Designing a minibinder against an Actinomycetes transposase

The target is a transposase from Actinomycetes, possibly just one domain of it: MGQWRGPDGILVEAIILDDRPLLRVTHNIGGRTYLRGYCHNVTELHRHGVDLAELVEDRPLDHPETPGRP

The starting minibinder is: EEEEEEEEEEEEDRELEAFIGSMILNFVASARKVIKEAKSEEKARRIARVATRLLLSIIRLVIRRAGKKDSYIKKYEDLITRLIIEIIRERRR

Predicted structure:
Amino acid sequence: MGQWRGPDGILVEAIILDDRPLLRVTHNIGGRTYLRGYCHNVTELHRHGVDLAELVEDRPLDHPETPGRP
Amino acid sequence: EEEEEEEEEEEEDRELEAFIGSMILNFVASARKVIKEAKSEEKARRIARVATRLLLSIIRLVIRRAGKKDSYIKKYEDLITRLIIEIIRERRR
Repeated sequence: MGQWRGPDGILVEAIILDDRPLLRVTHNIGGRTYLRGYCHNVTELHRHGVDLAELVEDRPLDHPETPGRP
Repeated sequence: EEEEEEEEEEEEDRELEAFIGSMILNFVASARKVIKEAKSEEKARRIARVATRLLLSIIRLVIRRAGKKDSYIKKYEDLITRLIIEIIRERRR
């Protein structure tokens, strides 16, 4: 649901923070998750070391492109 | 008689569309740089596909936050696809 995984434990997640759409980048190292930063676009993702060519969409098991649930 | 509510709703829709449009242009301009710098056409196309899906995911969140139906995204899907395809064409020269 708006998540992409890359190599080396990279996770990119589309979120809304205080009505601002952002891409949150985290990095999992040794089972611990670290925030790399918030990005607005592709250039900022690359500055944080995210290779878009290697991202794979990580969909929840229940519902790809889920309509809203009550 | 419904004129006041329709005018407010139309103004909010214009503001939403302007916000989304600006976000699309900024994101696509950023993607253009990365796509053109990719070392191979295959990598450029993978980047383009991911960039398109990332942007659509962001827009879907914005649309849902604004209380719009998911179908509202269809006009942006077409626009974004055309913009990204044009970038790929530019690269292939």

All structures and binding outcomes described here are predicted by computation, and none has been measured.

What happens if the binder takes the mutation R65F? It ranks about level with the reference, meaning the best design so far, here the starting one. On the binder's second helix, R65 packs against target I16 and forms a salt bridge with D19. Phenylalanine gives up the charge but lies against both residues, so the salt bridge seems replaceable. The reference stays.

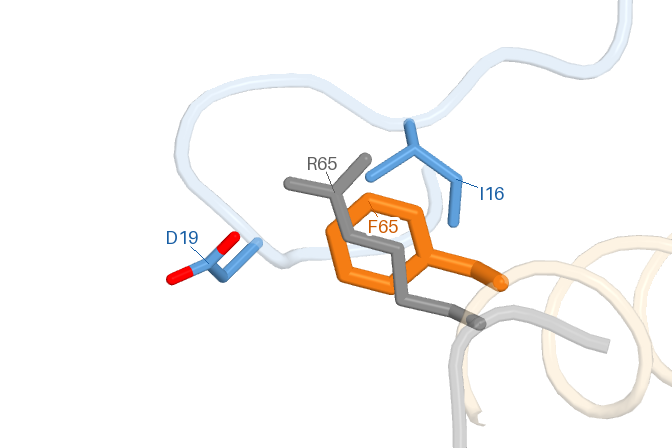
R65F beside target I16 and D19, with the old side chain in gray, the new one in orange and the target's residues in blue. The close-ups each come from a single predicted structure, whose polar contacts are dashed; a bond that most other predictions lack is treated as absent in the text.

How about L54R, in the middle of that helix? Predicted binding is far weaker, and the mutation is dropped. Leucine rests against target W4 and L52, whereas the arginine variant cannot be placed reliably on the target. Burying a charge among hydrophobic side chains is costly, which is the likely explanation.

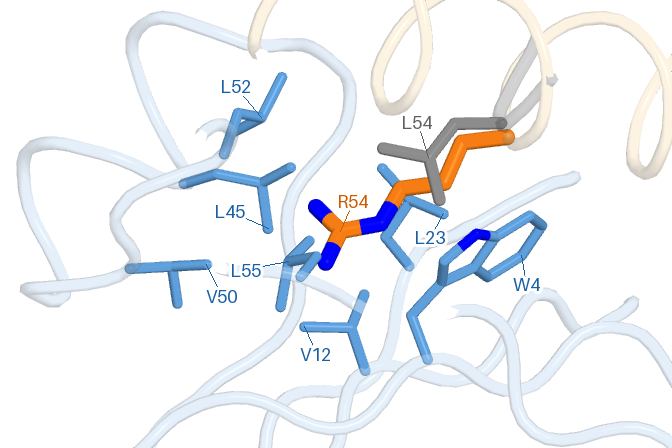
L54R, with the variant laid onto the earlier design's pose, among target W4, V12, L23, L45, V50, L52 and L55.

What do L61F and R65N do together? The design ranks lower, so neither is kept. Binder L61 lies across target A14, I15 and I16, and phenylalanine loses I15. The short asparagine only grazes I16 and D19, while binder L54 trades target L52 for L23. Looser packing at this end of the helix may be responsible, but we cannot divide the blame.

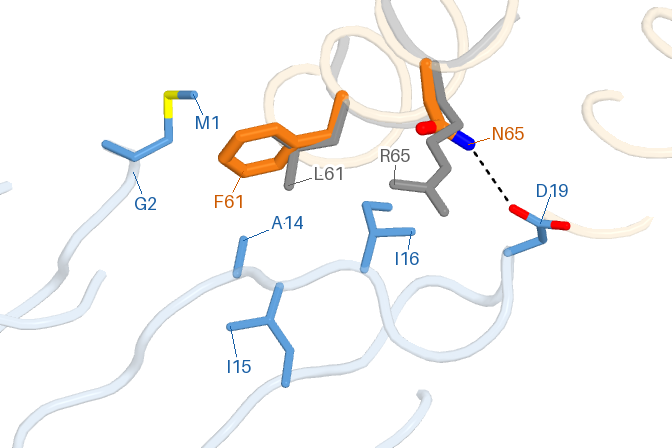
L61F and R65N near target M1, G2, A14, I15, I16 and D19.

Does pairing N26D with R46T make a difference? Predicted affinity is essentially unchanged, and the reference stands. On the first helix, N26 hydrogen-bonds to target N41, while aspartate finds no lasting partner. On the second, threonine meets target A53 just as arginine does. Neither that hydrogen bond nor the long side chain at 46 appears essential.

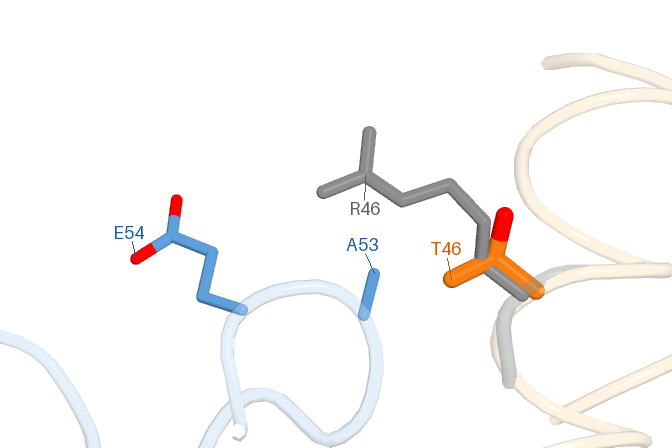
R46T next to target A53 and E54.

Suppose we combine L54F and L61M? Predicted affinity decreases, and we set the pair aside. Methionine preserves the contacts of L61. Phenylalanine keeps target W4 and L52 and adds V12, L23, L45 and L55, though binder I58 loses target L23. Touching more residues need not mean fitting better: the rigid ring may crowd this pocket, although the round does not test it alone.

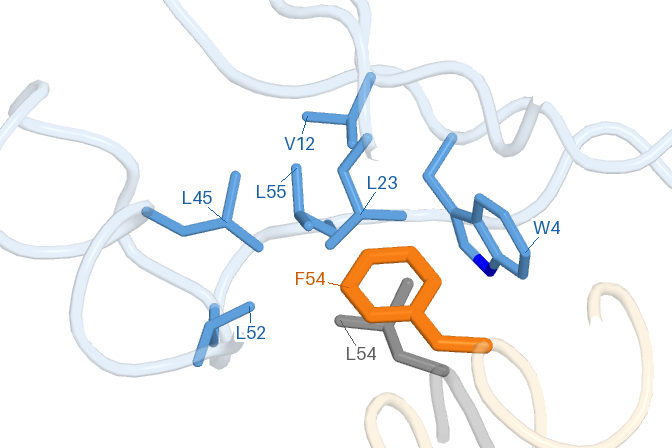
L54F among target W4, V12, L23, L45, L52 and L55.

And if L54F comes with S30G? This design ranks far lower and is discarded. The ring makes the same contacts as before. On the first helix, S30 hydrogen-bonds to target N41 and T43 and to the backbone of V42 and T43, whereas glycine merely brushes V42 and T43. Losing that hydroxyl, along with glycine's tendency to loosen helices, plausibly explains the steeper fall.

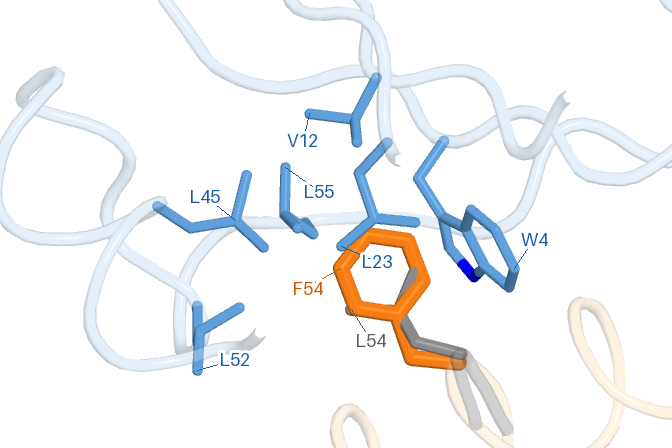
L54F, from the variant that also carries S30G, with target W4, V12, L23, L45, L52 and L55.

What comes of making F19M, S30N, R46H and A51K at once? Predicted binding is much weaker, and all are left behind. In the reference, F19 packs against target P21, R46 against A53, and A51 sits just within reach of V42 and L52. The variant has no dependable bound arrangement. Asparagine might disrupt the serine's hydrogen bonds, or lysine might not fit where alanine does, but no single cause can be identified.

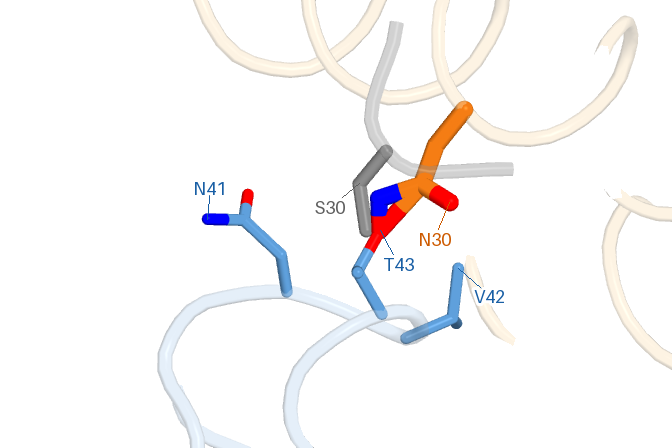
S30N beside target N41, V42 and T43.

Where do S57A and L61M leave us? The ranking hardly moves, so the reference is retained. Alanine sits against target W4 as serine does, and methionine again covers A14, I15 and I16, although binder L54 slips off target L52. Since L61M is tolerated here, L54F becomes the likelier culprit in their earlier pairing.

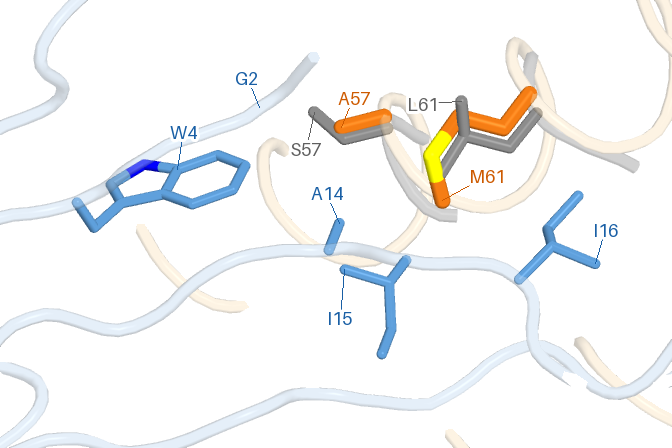
L61M and S57A with target G2, W4, A14, I15 and I16.

What about M23F with K43R? Predicted affinity increases, and this design becomes the reference. On the first helix, phenylalanine takes over methionine's contact with target P21. On the second, K43 forms a salt bridge with target D51 and touches A53, while arginine bridges to both D51 and E54. Its broad charged group suits neighbouring acids, and aromatic rings stack well on proline, so either mutation could contribute.

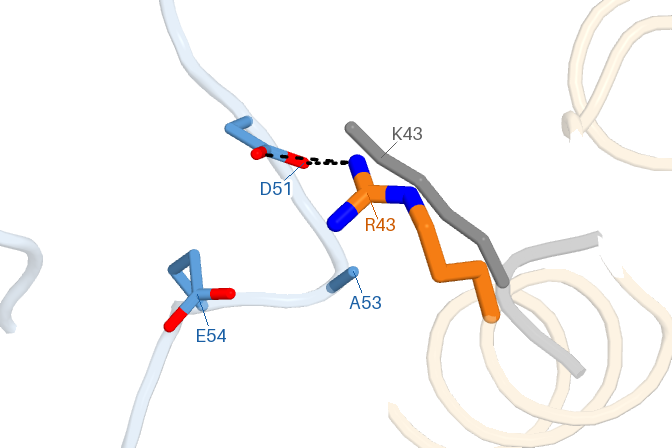
K43R facing target D51, A53 and E54.

How does this reference respond to F23Q and A51G? It ranks much lower with them, and both are rejected. Glutamine leaves target P21 and only skims H40 and N41, while glycine loses alanine's faint contact with L52. Binder F27 and S30 let go of target N41, despite new packing elsewhere on V42, T43 and A53. Uncovering the proline and weakening the second helix are both plausible causes.

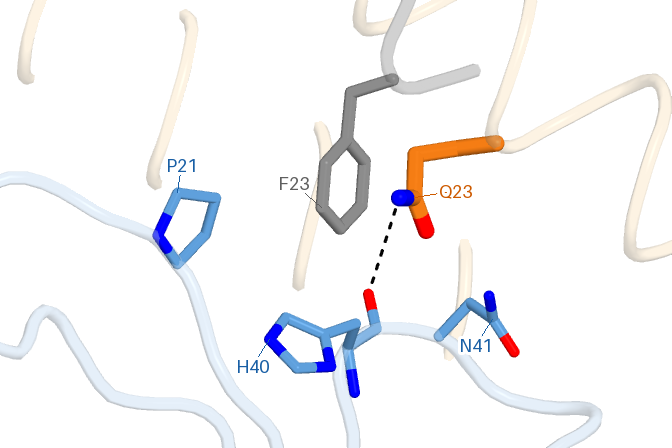
F23Q near target P21, H40 and N41.

What if we make E3Q and S57A? Predicted binding is stronger, and both mutations go forward. Position 3, early in the first helix, has no steady hold on the target with either residue, and position 57 still meets target W4. The contacts do not explain the gain. Alanine favors helices and glutamine trims a very acidic stretch, but S57A brought no gain alongside L61M, so the credit stays open.

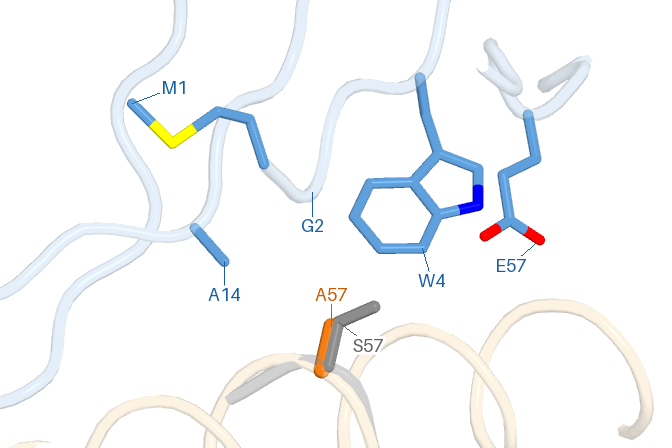
S57A with target M1, G2, W4, A14 and E57.

What is the effect of F27I with L54V? Predicted affinity decreases sharply, so we keep the reference. On the first helix, F27 packs against target N41 and V42, and isoleucine holds only N41. Valine keeps target W4 but swaps L52 for L23. Binder A31 and V50 also lose target V42 and L52 respectively, though S30 gains a backbone hydrogen bond with target T43. These smaller, beta-branched residues probably leave the hydrophobic centre underfilled.

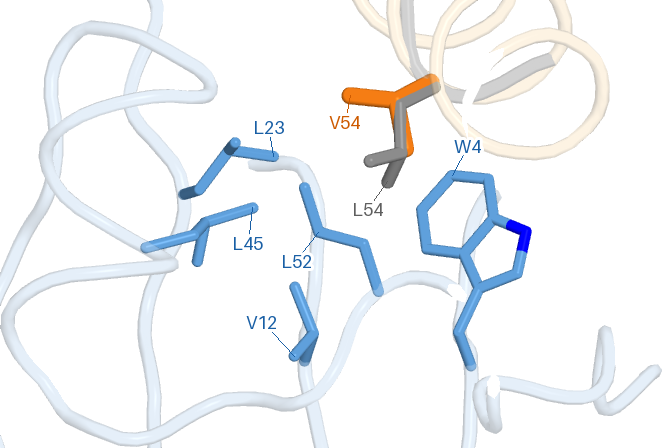
L54V among target W4, V12, L23, L45 and L52.

How do F19L and I47W fare? The design ranks far below the reference and goes no further. Leucine fails to keep the contact of F19 with target P21. On the second helix, tryptophan retains isoleucine's packing on target L52 and A53, adding H46 and a hydrogen bond to D51. Yet binder R43 and R46 lose salt bridges to target E54, and binder L54 loses L52. The bulky ring may displace its neighbours, and the lost proline contact may also matter.

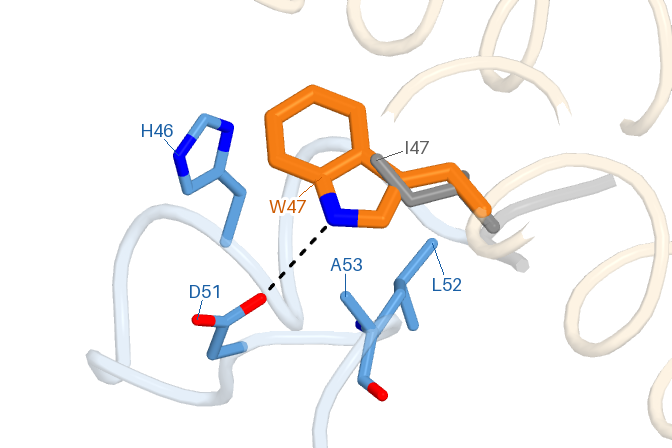
I47W beside target H46, D51, L52 and A53.

What does L54M do on its own? It ranks higher and gives us a new reference. Methionine keeps target W4 and, in place of L52, reaches V12, L23 and L45. Binder R53 now touches target E57, while binder R46 loses its salt bridge with E54. A flexible, uncharged chain seems to fill this pocket in a way that charged arginine, rigid phenylalanine and short valine do not.

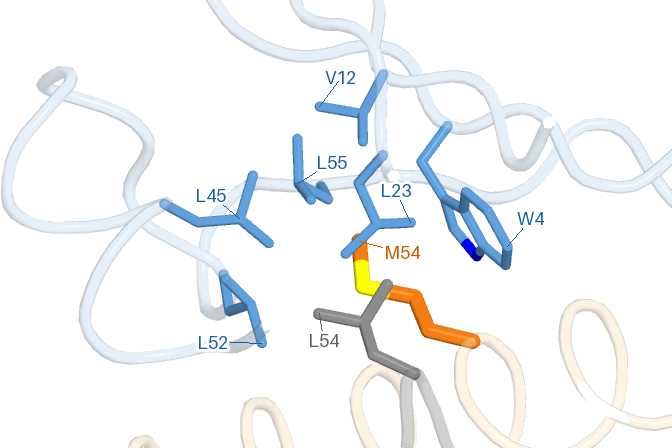
L54M among target W4, V12, L23, L45, L52 and L55.

Do R46K and I47Q shift anything? Predicted binding stays about the same, and they are not adopted. Lysine still meets target A53, and glutamine lies on L52 and A53 as isoleucine does. Position 47 can apparently accept a polar residue of moderate size, perhaps because its tip can point toward water.

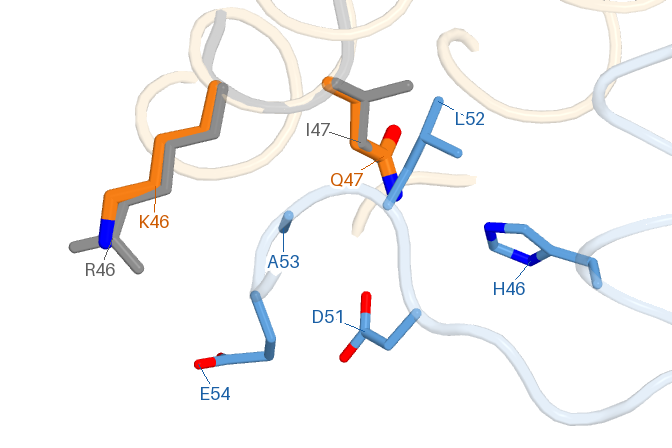
I47Q and R46K with target H46, D51, L52, A53 and E54.

What follows from E1N, E15R, I58L and R93Q together? Predicted affinity increases, and all are carried forward. Positions 1 and 93 at the chain ends, and 15 on the first helix, make no stable target contact before or after. On the second helix, I58 packs against target P21 and L23, and leucine adds A14 and L22, while binder A57 loses target W4. Leucine's fit is the most visible explanation, though the other mutations could act through charge or helix stability.

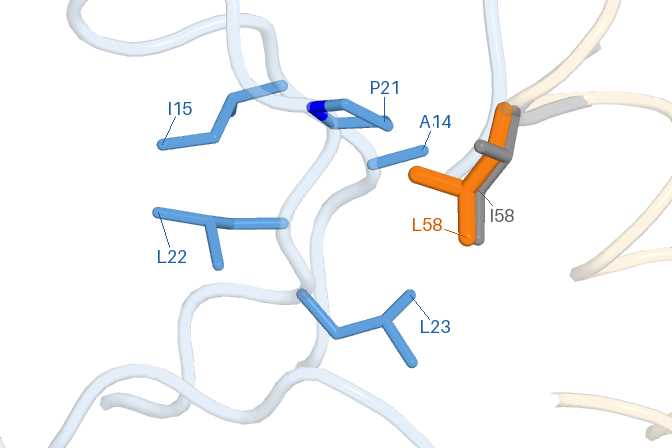
I58L against target A14, I15, P21, L22 and L23.

This is the best design overall. It carries E1N, E3Q, E15R, M23F, K43R, L54M, S57A, I58L and R93Q, ranks far above the start, and has a confidently predicted interface.

Its sequence is: NEQEEEEEEEEEDRRLEAFIGSFILNFVASARKVIKEAKSEERARRIARVATRMLLALIRLVIRRAGKKDSYIKKYEDLITRLIIEIIRERRQ

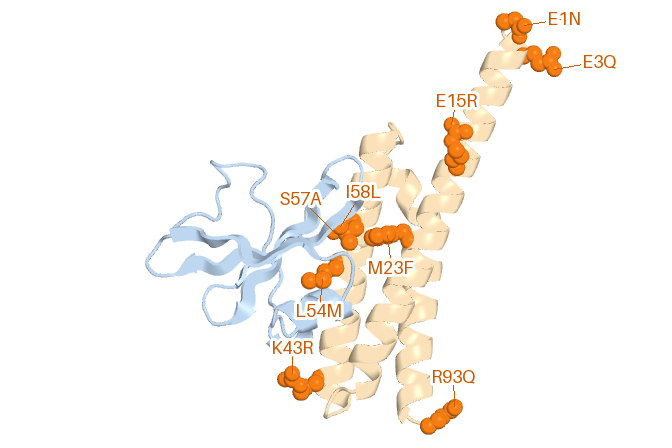
The whole final complex, with the target in pale blue, the binder in pale orange and side chains that differ from the start as orange spheres.

So what does this target want from a binder? The predictions favor two helices presenting a well-fitted hydrophobic face. The clearest preference is methionine at binder position 54, reaching target W4, V12, L23 and L45. Around it, they favor leucines at 58 and 61 over the target strands near A14, phenylalanines at 19 and 23 on target P21, and another at 27 against target V42, although these were only varied alongside other mutations.

Among polar contacts, the predictions favor serine at binder position 30, hydrogen-bonding to target N41 through T43, and arginine at 43, facing target D51 and E54. Binder positions 26, 46 and 65 look more forgiving. They disfavor a charge at 54 and, less certainly, an aromatic ring or a short side chain there, tryptophan at 47, and replacing the small S30 or A51 with either glycine or something larger.